Interviewer: The target is large ribosomal subunit protein mL53 from Claviceps, or possibly one domain of it: MHTRFITKVTARFNPFSVCAKPARLFLTYLPPNARASGTSVETILLPRNTTEPSSLKVDFKDGKQLAFNCSRIPINMLVEEVERHCRALQKASDLSD

The starting binder is a nanobody, numbered sequentially rather than by an antibody scheme: DVQLVESGGGLVQAGGSLRLSCAASGFTIEDGDVYWGRQAPGKGREWVSGIIGPSQNKAYASSVKGRFTISRDNAKNTLYLQMNNLKPEDTALYYCARLDDDEDPRFYWGQGTQVTVSS

Co-folded model of the target and the binder:
């Protein structure tokens, strides 16, 4: 996954929840140089008794945000949604250059 | 066999610092998610910090962010928690845990190390 167009990733999850898996895997798929390349990553561990669902939010350089309820999306679809917007931004960048 | 052994706990005054260690055996600490948790007297367990995957994605509970720093030494197969600016409410049994996410997800727990913060 390329993070050129991503400014911030925010993950919030409870490690006990099976629904945390998409958020955990997305973090694992981030390239190791993402933070050095200017992508902010914030990960918050939710309390054990929380009613808040596990979530992932991605902020892009064009100001768009994608927000996911991780109980309602598998990891492959989550990644595809993020990459689809990255591809659109790459195409716009190529046309401007 | 999977084993997690915590150390470094003790009695410290408020505002002080401690560094906890968790020596892991039976698995490679880099290969999965690892966590620090705590349990205060009369309360349920809560997660404090974690490292998700091999790329050093560090996570914190809001109550400790900015004061606690998690780290991992893959060569020593050891997890650390640097705790700064300790408060009496940080008093708890601190334990490390591994999430094994193979066929049947399961947590492996250490026995814990006691941290007591006096005012």
């Amino acid at each position: 996954m390329h993070t050129r167009f991503i400014t911030k990733v925010t993950a919030r999850f409870n490690p006990f929840s099976v629904c945390a898996k998409p958020a955990r895997l997305f973090l694992t798929y981030l390239p190791p140089n993402a933070r050095a390349s200017g992508t902010s990553v914030e990960t918050i561990l939710l309390p054990r008794n929380t009613t808040e669902p596990s979530s992932l939010k991605v902020d892009f350089k064009d100001g768009k945000q994608l927000a996911f309820n991780c109980s309602r999306i598998p990891i492959n679809m989550l990644v595809e949604e993020v990459e689809r917007h990255c591809r659109a931004l790459q195409k716009a960048s190529d046309l401007s250059d | 066999d999977v084993q997690l052994v915590e150390s470094g706990g003790g009695l410290v005054q408020a505002g002080g610092s401690l560094r906890l260690s968790c020596a892991a055996s039976g698995f490679t600490i880099e290969d999965g998610d690892v966590y620090w948790g705590r349990q205060a007297p009369g309360k349920g367990r809560e997660w404090v910090s974690g490292i998700i995957g091999p790329s050093q994605n560090k996570a914190y509970a809001s109550s400790v962010k900015g004061r606690f720093t998690i780290s991992r030494d893959n060569a020593k197969n050891t997890l650390y928690l640097q705790m700064n600016n300790l408060k009496p409410e940080d008093t708890a049994l601190y334990y490390c845990a591994r999430l094994d996410d193979d066929e049947d997800p399961r947590f492996y727990w250490g026995q814990g190390t006691q941290v007591t913060v006096s005012s």

Where does it sit?

Designer: It covers the target's loop around Pro15 and Phe16, a helical face bearing Lys21, Arg24 and Leu27, and the strand from Val41 to Leu45, using its CDR loops and part of its framework. All structures and binding changes here are computational predictions, not observations.

Interviewer: How does the binder fare with p.Gly53His + p.Leu99His?

Designer: It comes out far behind the start in the prediction. Binder Gly53 in CDR2 grazes target Thr28, and Leu99 in CDR3 rests against target Arg24. With the histidines, the nanobody has no reliable placement. Crowding is plausible, but neither mutation can be singled out.

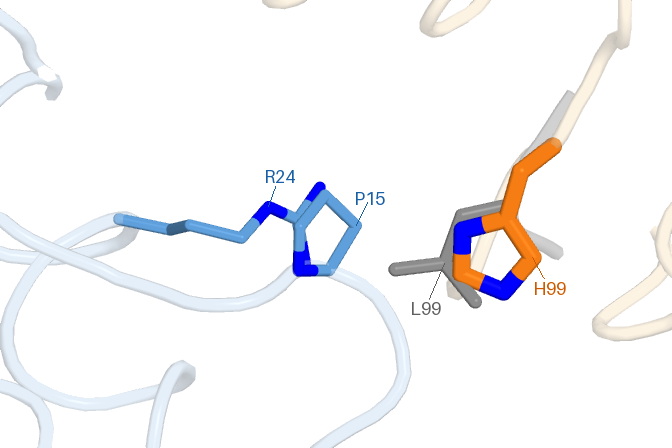
Binder p.Leu99His near target Pro15 and Arg24, with the old side chain gray, the new one orange and target residues blue. In every panel, a dashed line is a polar contact in that particular model; the text follows the consensus of the predictions, so the two can differ.

Interviewer: What about p.Asp101Gly?

Designer: The modelled interaction is essentially unchanged, so the starting design stays. This CDR3 aspartate gives up its salt bridge to target Arg24 and its contact with target Lys21. Binder Glu103 forms a new salt bridge with that lysine, which may compensate.

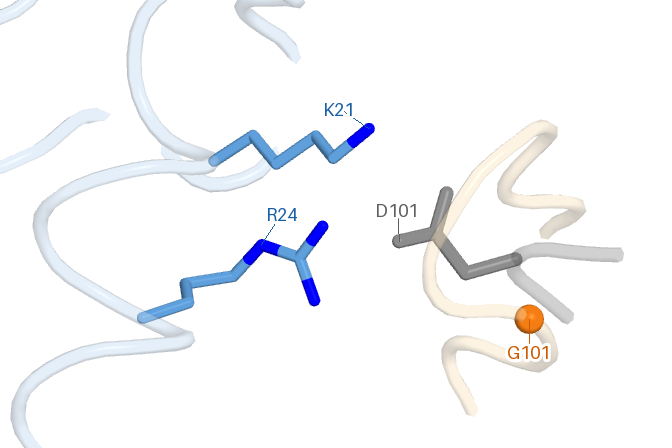
Binder p.Asp101Gly beside target Lys21 and Arg24.

Interviewer: And p.Glu103Asp + p.Pro105Tyr, also in CDR3?

Designer: That pair is computed to be favorable and becomes the best design so far. Binder position 103 has no lasting contact before or after. Tyr105, unlike the proline, hydrogen-bonds to the target backbone at Pro15 and Ser17 and lies against Ser17 and Val18. Its reach is a likely explanation, though the mutations come together.

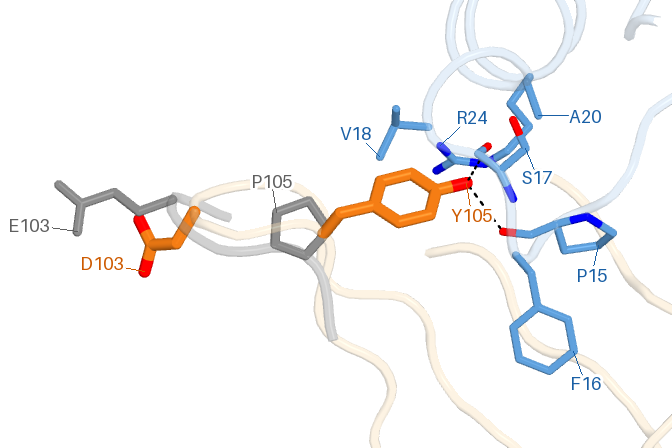
Binder p.Glu103Asp + p.Pro105Tyr with target Pro15, Ser17 and Val18.

Interviewer: What does p.Ser55Arg do on that background?

Designer: It comes out about level in the prediction and is not kept. The CDR2 serine skims target Leu30 and Pro32, while arginine leans on Pro32 and hydrogen-bonds to the target's Thr28 backbone. The cost of ordering a long side chain may cancel those gains.

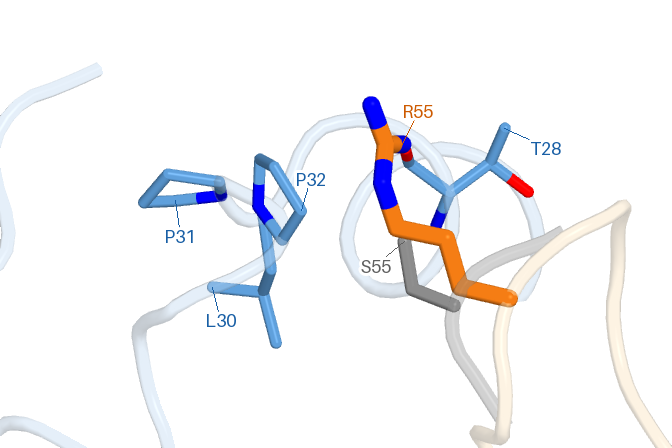
Binder p.Ser55Arg near target Thr28, Leu30 and Pro32.

Interviewer: How about p.Asp101Tyr + p.Phe107Leu?

Designer: The modelled interaction gets much weaker. In CDR3, the candidate gives up the aspartate paired with target Arg24 and the aromatic ring covering target Pro15 and Phe16. No dependable pose emerges. Glycine is tolerated at binder position 101, so tyrosine's bulk or the missing ring seems likelier than charge loss alone.

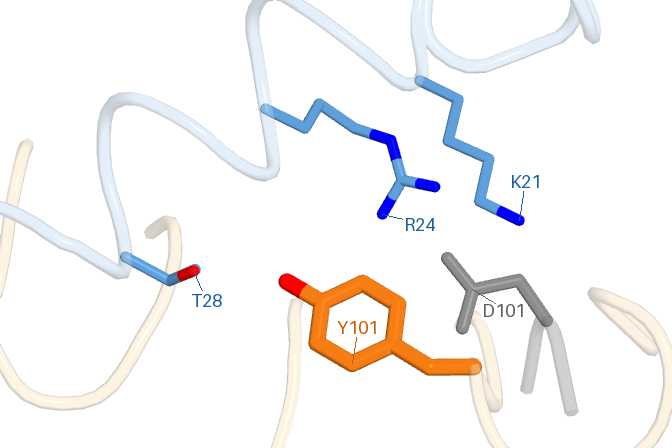
Binder p.Asp101Tyr with target Lys21, Arg24 and Thr28.

Interviewer: What happens with p.Asp33Gly + p.Tyr35Leu + p.Ala59Ile + p.Leu99Gly?

Designer: It is computed to be strongly unfavorable. Binder Asp33 in CDR1 forms a salt bridge with target Arg24, which binder Leu99 also touches, and glycines offer neither charge nor bulk. Binder Tyr35 meets target Pro15, while binder Ala59 fits against target Thr43 and Leu45. The candidate's placement is uncertain, and so is the cause.

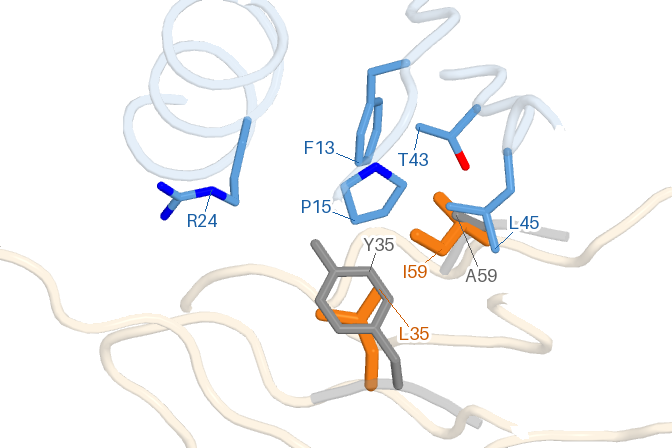
Binder p.Tyr35Leu + p.Ala59Ile near target Pro15, Thr43 and Leu45.

Interviewer: And p.Tyr35Asp + p.Gly53Lys + p.Asn57Asp + p.Phe107Asp?

Designer: This falls far behind in the prediction, without a settled pose. Aspartates replace the binder rings around target Pro15, and burying charge on a nonpolar patch is generally costly. The candidate also puts lysine near target Thr28 and alters binder Asn57, which hydrogen-bonds to target Arg35 and the Leu27 backbone. Any of these could contribute.

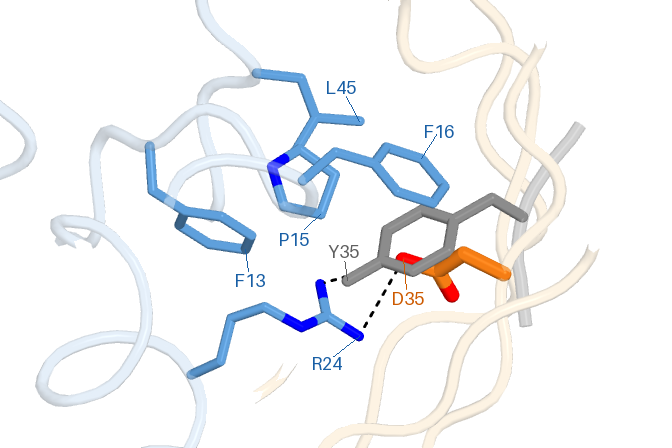
Binder p.Tyr35Asp among target Phe13, Pro15, Phe16 and Leu45.

Interviewer: What about p.Ser55Asn + p.Lys58Asn in CDR2?

Designer: The modelled interaction gets stronger, and both are carried forward. Binder Asn55 settles against target Pro32, which serine only brushes. Binder position 58 keeps a faint touch on target Thr43 and loses one on Arg35. A closer fit at the proline may help, but the contact changes are modest.

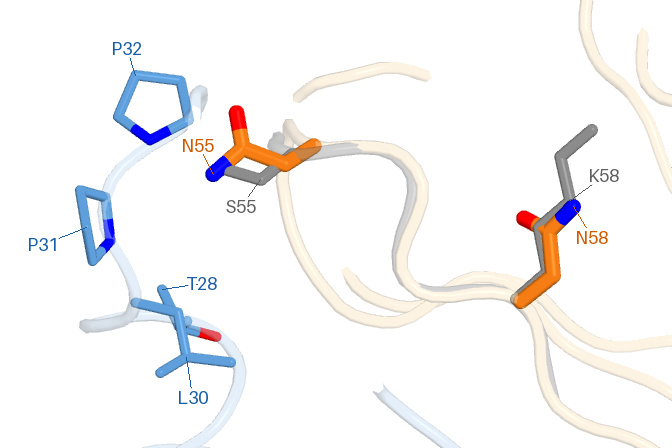
Binder p.Ser55Asn + p.Lys58Asn with target Leu30, Pro31 and Pro32.

Interviewer: How does p.Asp33Arg + p.Asn57Ser + p.Tyr105Phe + p.Phe107Ile do?

Designer: It is computed to be highly unfavorable, and its new contacts cannot be trusted. Binder Arg33 would face target Arg24 with a like charge, and Phe105 lacks the hydroxyl available for bonding to the target backbone. The binder's hydrogen-bonding Asn57 and aromatic Phe107 go too, so repulsion is only one possible cause.

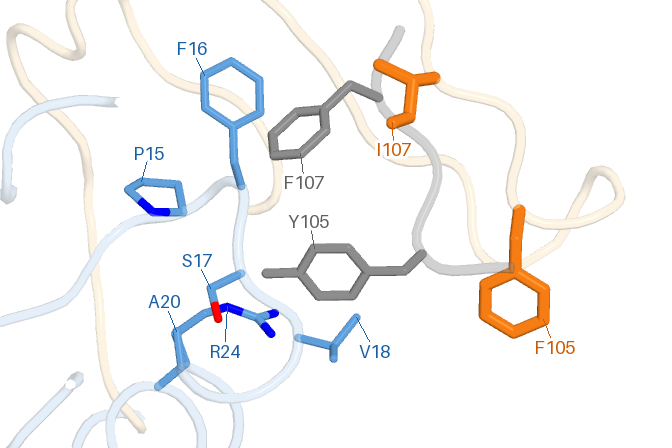
Binder p.Tyr105Phe + p.Phe107Ile, overlaid on the earlier pose, near target Pro15 through Val18.

Interviewer: And p.Pro54Ile + p.Gln56Gly + p.Asn58Leu + p.Tyr105His?

Designer: The prediction is roughly a tie, so none is kept. In CDR2, position 54 loses a light touch on target Thr28, position 56 loses its backbone hydrogen bond to target Arg35, and position 58 stays marginal. Binder His105 bonds to the target backbone at Pro15 and Phe16 and touches Val18, apparently standing in for tyrosine here.

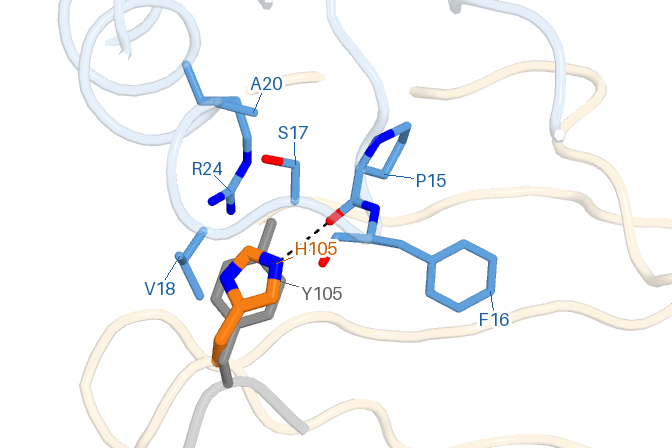
Binder p.Tyr105His beside target Pro15, Phe16 and Val18.

Interviewer: What does p.Asp33Tyr do alone?

Designer: The modelled interaction becomes far weaker, with no convincing placement. A bulky neutral ring cannot preserve the salt bridge to target Arg24. This isolates binder position 33 as sensitive, although lost charge and added size could both matter.

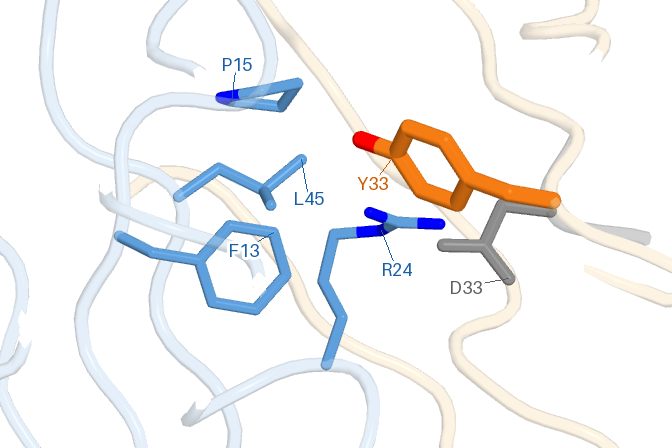
Binder p.Asp33Tyr, overlaid on the earlier pose, near target Phe13, Pro15 and Arg24.

Interviewer: How about p.Ile52Asp + p.Ala59Ser?

Designer: That candidate lands far behind in the prediction and cannot be placed reliably. Ile52 in CDR2 nestles against target Phe13, Arg24 and Leu27, while binder Ala59 meets target Thr43 and Leu45. Both mutations bring polar groups to largely nonpolar contacts, probably a poor match.

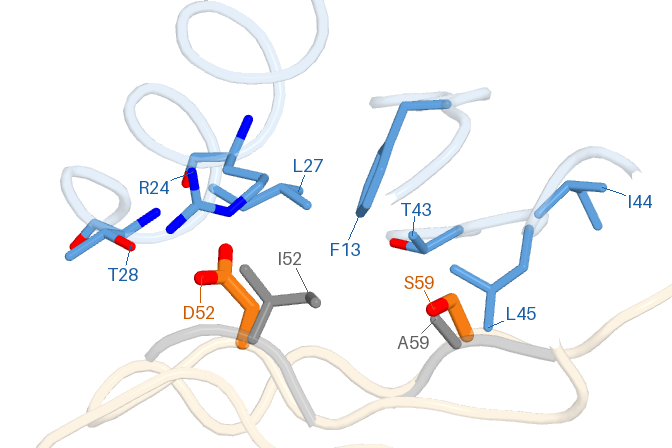
Binder p.Ile52Asp + p.Ala59Ser, overlaid on the earlier pose, with target Phe13, Leu27, Thr43 and Leu45.

Interviewer: What happens with p.Glu30Arg + p.Gly32Tyr + p.Gln56Gly + p.Asp104Pro?

Designer: It comes out ahead in the prediction and becomes the best design so far. Positions 30 and 32 in CDR1 and 104 in CDR3 make no persistent target contact either way, and binder Gly56 loses the backbone bond to target Arg35. The contacts do not explain the gain.

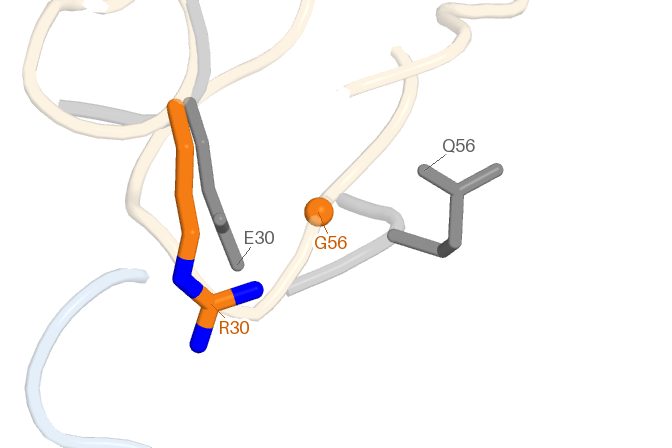
Binder p.Glu30Arg + p.Gln56Gly, with no target residue near enough to draw.

Interviewer: And p.Asn57Phe?

Designer: It is computed to be favorable and is kept. The CDR2 asparagine's hydrogen bonds give way to a ring lying against target Leu27, Leu30, Arg35 and Val41. The backbones of binder Asn55 and Gly56 also gain hydrogen bonds to target Arg35. This mostly hydrophobic patch seems to suit phenylalanine, with the neighboring backbone satisfying the arginine.

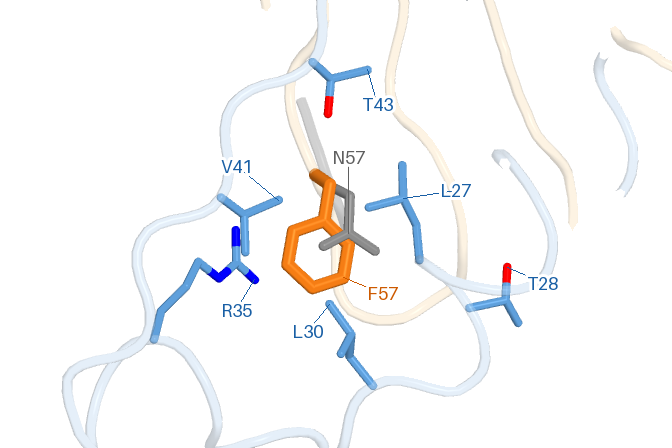
Binder p.Asn57Phe among target Leu27, Leu30, Arg35 and Val41.

Interviewer: What about p.Asn55Ser + p.Tyr105Pro?

Designer: The modelled interaction weakens sharply. Binder Ser55 bonds to the target's Leu27 backbone, replacing contacts with Leu30, Pro32 and Arg35. Binder Pro105 keeps target Val18 but loses Ser17 and the Pro15 hydrogen bond. Binder Ile52 also leaves target Phe13 and Arg24, and binder Gly56 loses its bond to target Arg35, suggesting a wider shift.

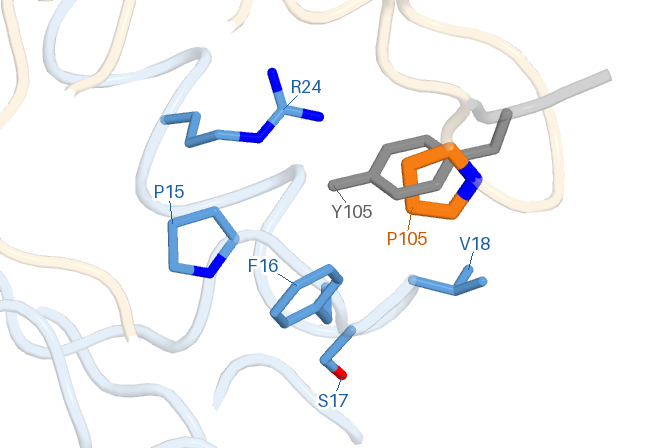
Binder p.Tyr105Pro near target Pro15, Ser17 and Val18.

Interviewer: How does p.Ile29Leu + p.Pro54Ser + p.Asn58Leu + p.Tyr105Thr fare?

Designer: The prediction puts it far behind. Binder positions 29, 54 and 58 have little or no target contact before or after. Binder Thr105 touches target Val18 but seems too short to bond with Pro15. Binder Ile52 and Asp101 lose packing against target Arg24, the aspartate also against Lys21, though binder Asp33 gains some on that arginine.

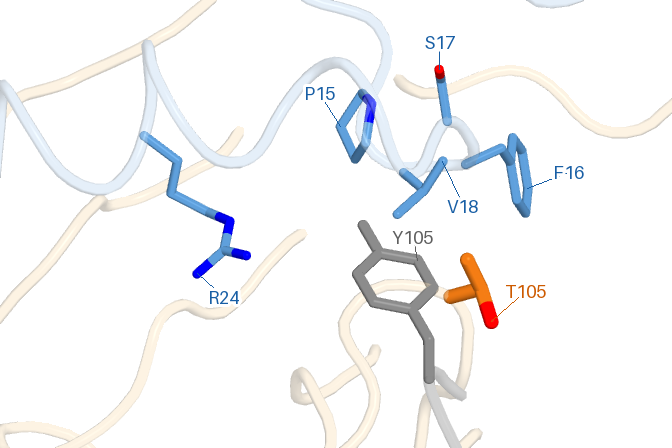
Binder p.Tyr105Thr beside target Pro15, Ser17 and Val18.

Interviewer: And p.Thr28Asn + p.Phe57Tyr + p.Asn58Leu + p.Tyr105His?

Designer: This is computed to be very unfavorable. Binder position 28 stays off the target, 58 remains peripheral, and Tyr57 keeps phenylalanine's partners. Binder His105 now retains only target Val18, which binder Pro104 also reaches, and packing by binder Ile52 and Asp101 around target Arg24 and Lys21 is lost. His105 and Leu58 also occur in the earlier tied candidate, so their effects may depend on context.

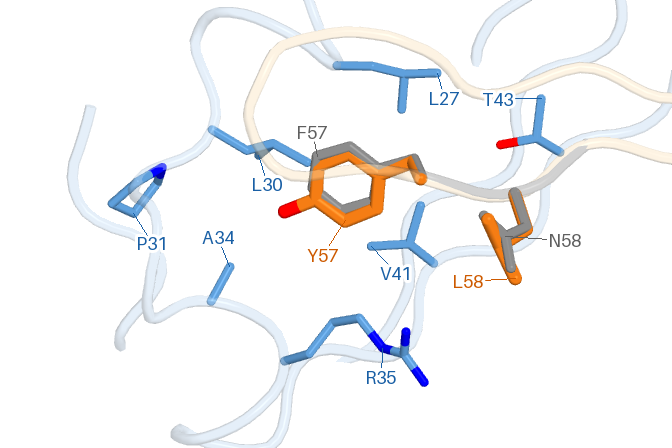
Binder p.Phe57Tyr + p.Asn58Leu with target Leu27, Arg35, Val41 and Thr43.

Interviewer: What does p.Ile52Asp do by itself?

Designer: The modelled interaction gets much weaker, and no clear pose remains, even with binder Ala59 intact. Although target Arg24 offers an opposite charge, the surface it forms with Phe13 and Leu27 appears to need isoleucine's hydrophobic bulk.

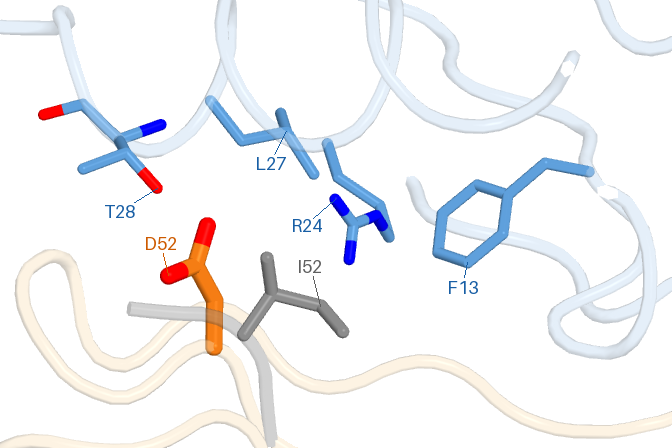
Binder p.Ile52Asp, overlaid on the earlier pose, near target Phe13, Arg24 and Leu27.

Interviewer: How about p.Ile29Phe + p.Asn55Ser + p.Phe57Asn + p.Asn58Leu?

Designer: It comes out far behind in the prediction. Binder Asn57 recovers its hydrogen bonds but packs only against target Val41, and binder Ser55 trades its position's contacts for the target's Leu27 backbone. Binder positions 29 and 58 change little. Binder Gly56 loses its bond to target Arg35, and binder Ile52 and Asp101 lose packing against target Arg24. A looser CDR2 fit is a reasonable inference.

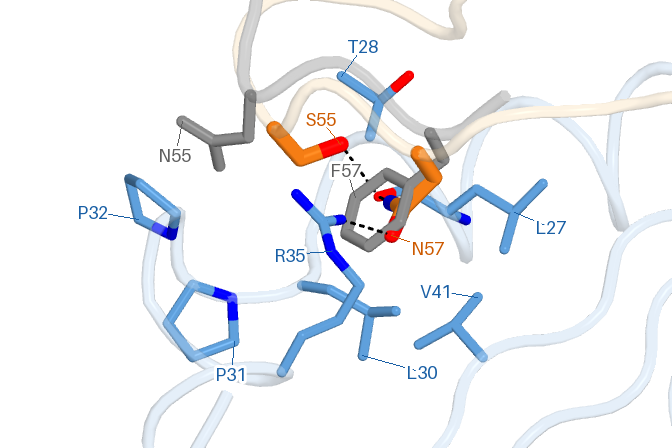
Binder p.Asn55Ser + p.Phe57Asn with target Leu27, Pro32, Arg35 and Val41.

Interviewer: Which design is best overall?

Designer: The one carrying p.Glu30Arg + p.Gly32Tyr + p.Ser55Asn + p.Gln56Gly + p.Asn57Phe + p.Lys58Asn + p.Glu103Asp + p.Asp104Pro + p.Pro105Tyr. It comes out far ahead of the start in the prediction, with a confidently modelled interface. Its sequence is: DVQLVESGGGLVQAGGSLRLSCAASGFTIRDYDVYWGRQAPGKGREWVSGIIGPNGFNAYASSVKGRFTISRDNAKNTLYLQMNNLKPEDTALYYCARLDDDDPYRFYWGQGTQVTVSS

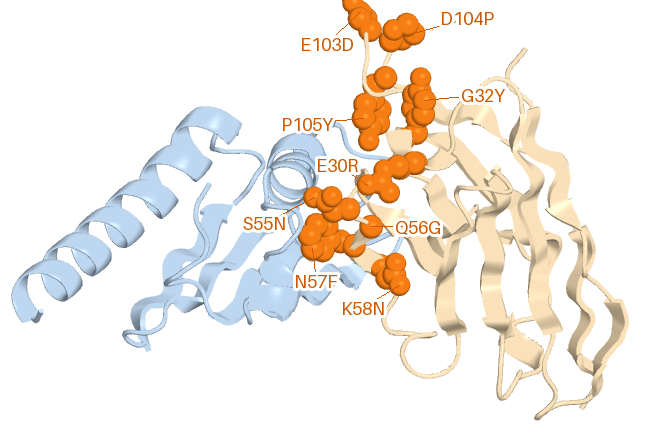
The whole final complex, with the target pale blue, the binder pale orange and side chains that differ from the start as orange spheres.

Interviewer: What does this target want from a binder?

Designer: Around target Arg24, the predictions favor an acidic binder Asp33 and a hydrophobic Ile52, accompanied by Leu99 and the more replaceable Asp101. They favor binder Phe57 on the target's Leu27, Leu30 and Val41 patch, with nearby backbone bonding to Arg35. At the target's Pro15 loop, the favored design presents aromatic Tyr35, Trp47, Phe107 and Trp109, plus a side chain at 105, such as tyrosine, that can hydrogen-bond to the backbone.

Along the target strand, it retains the binder's small Ala59, Tyr60's backbone pairing and Lys65's salt bridge to target Glu42, though no candidate isolates their contributions. The predictions argue against aspartate at binder position 52 and tyrosine at 33. Less certainly, because those mutations come in groups, they disfavor removing the rings at 35 and 107, enlarging Gly53, or placing proline or threonine at 105.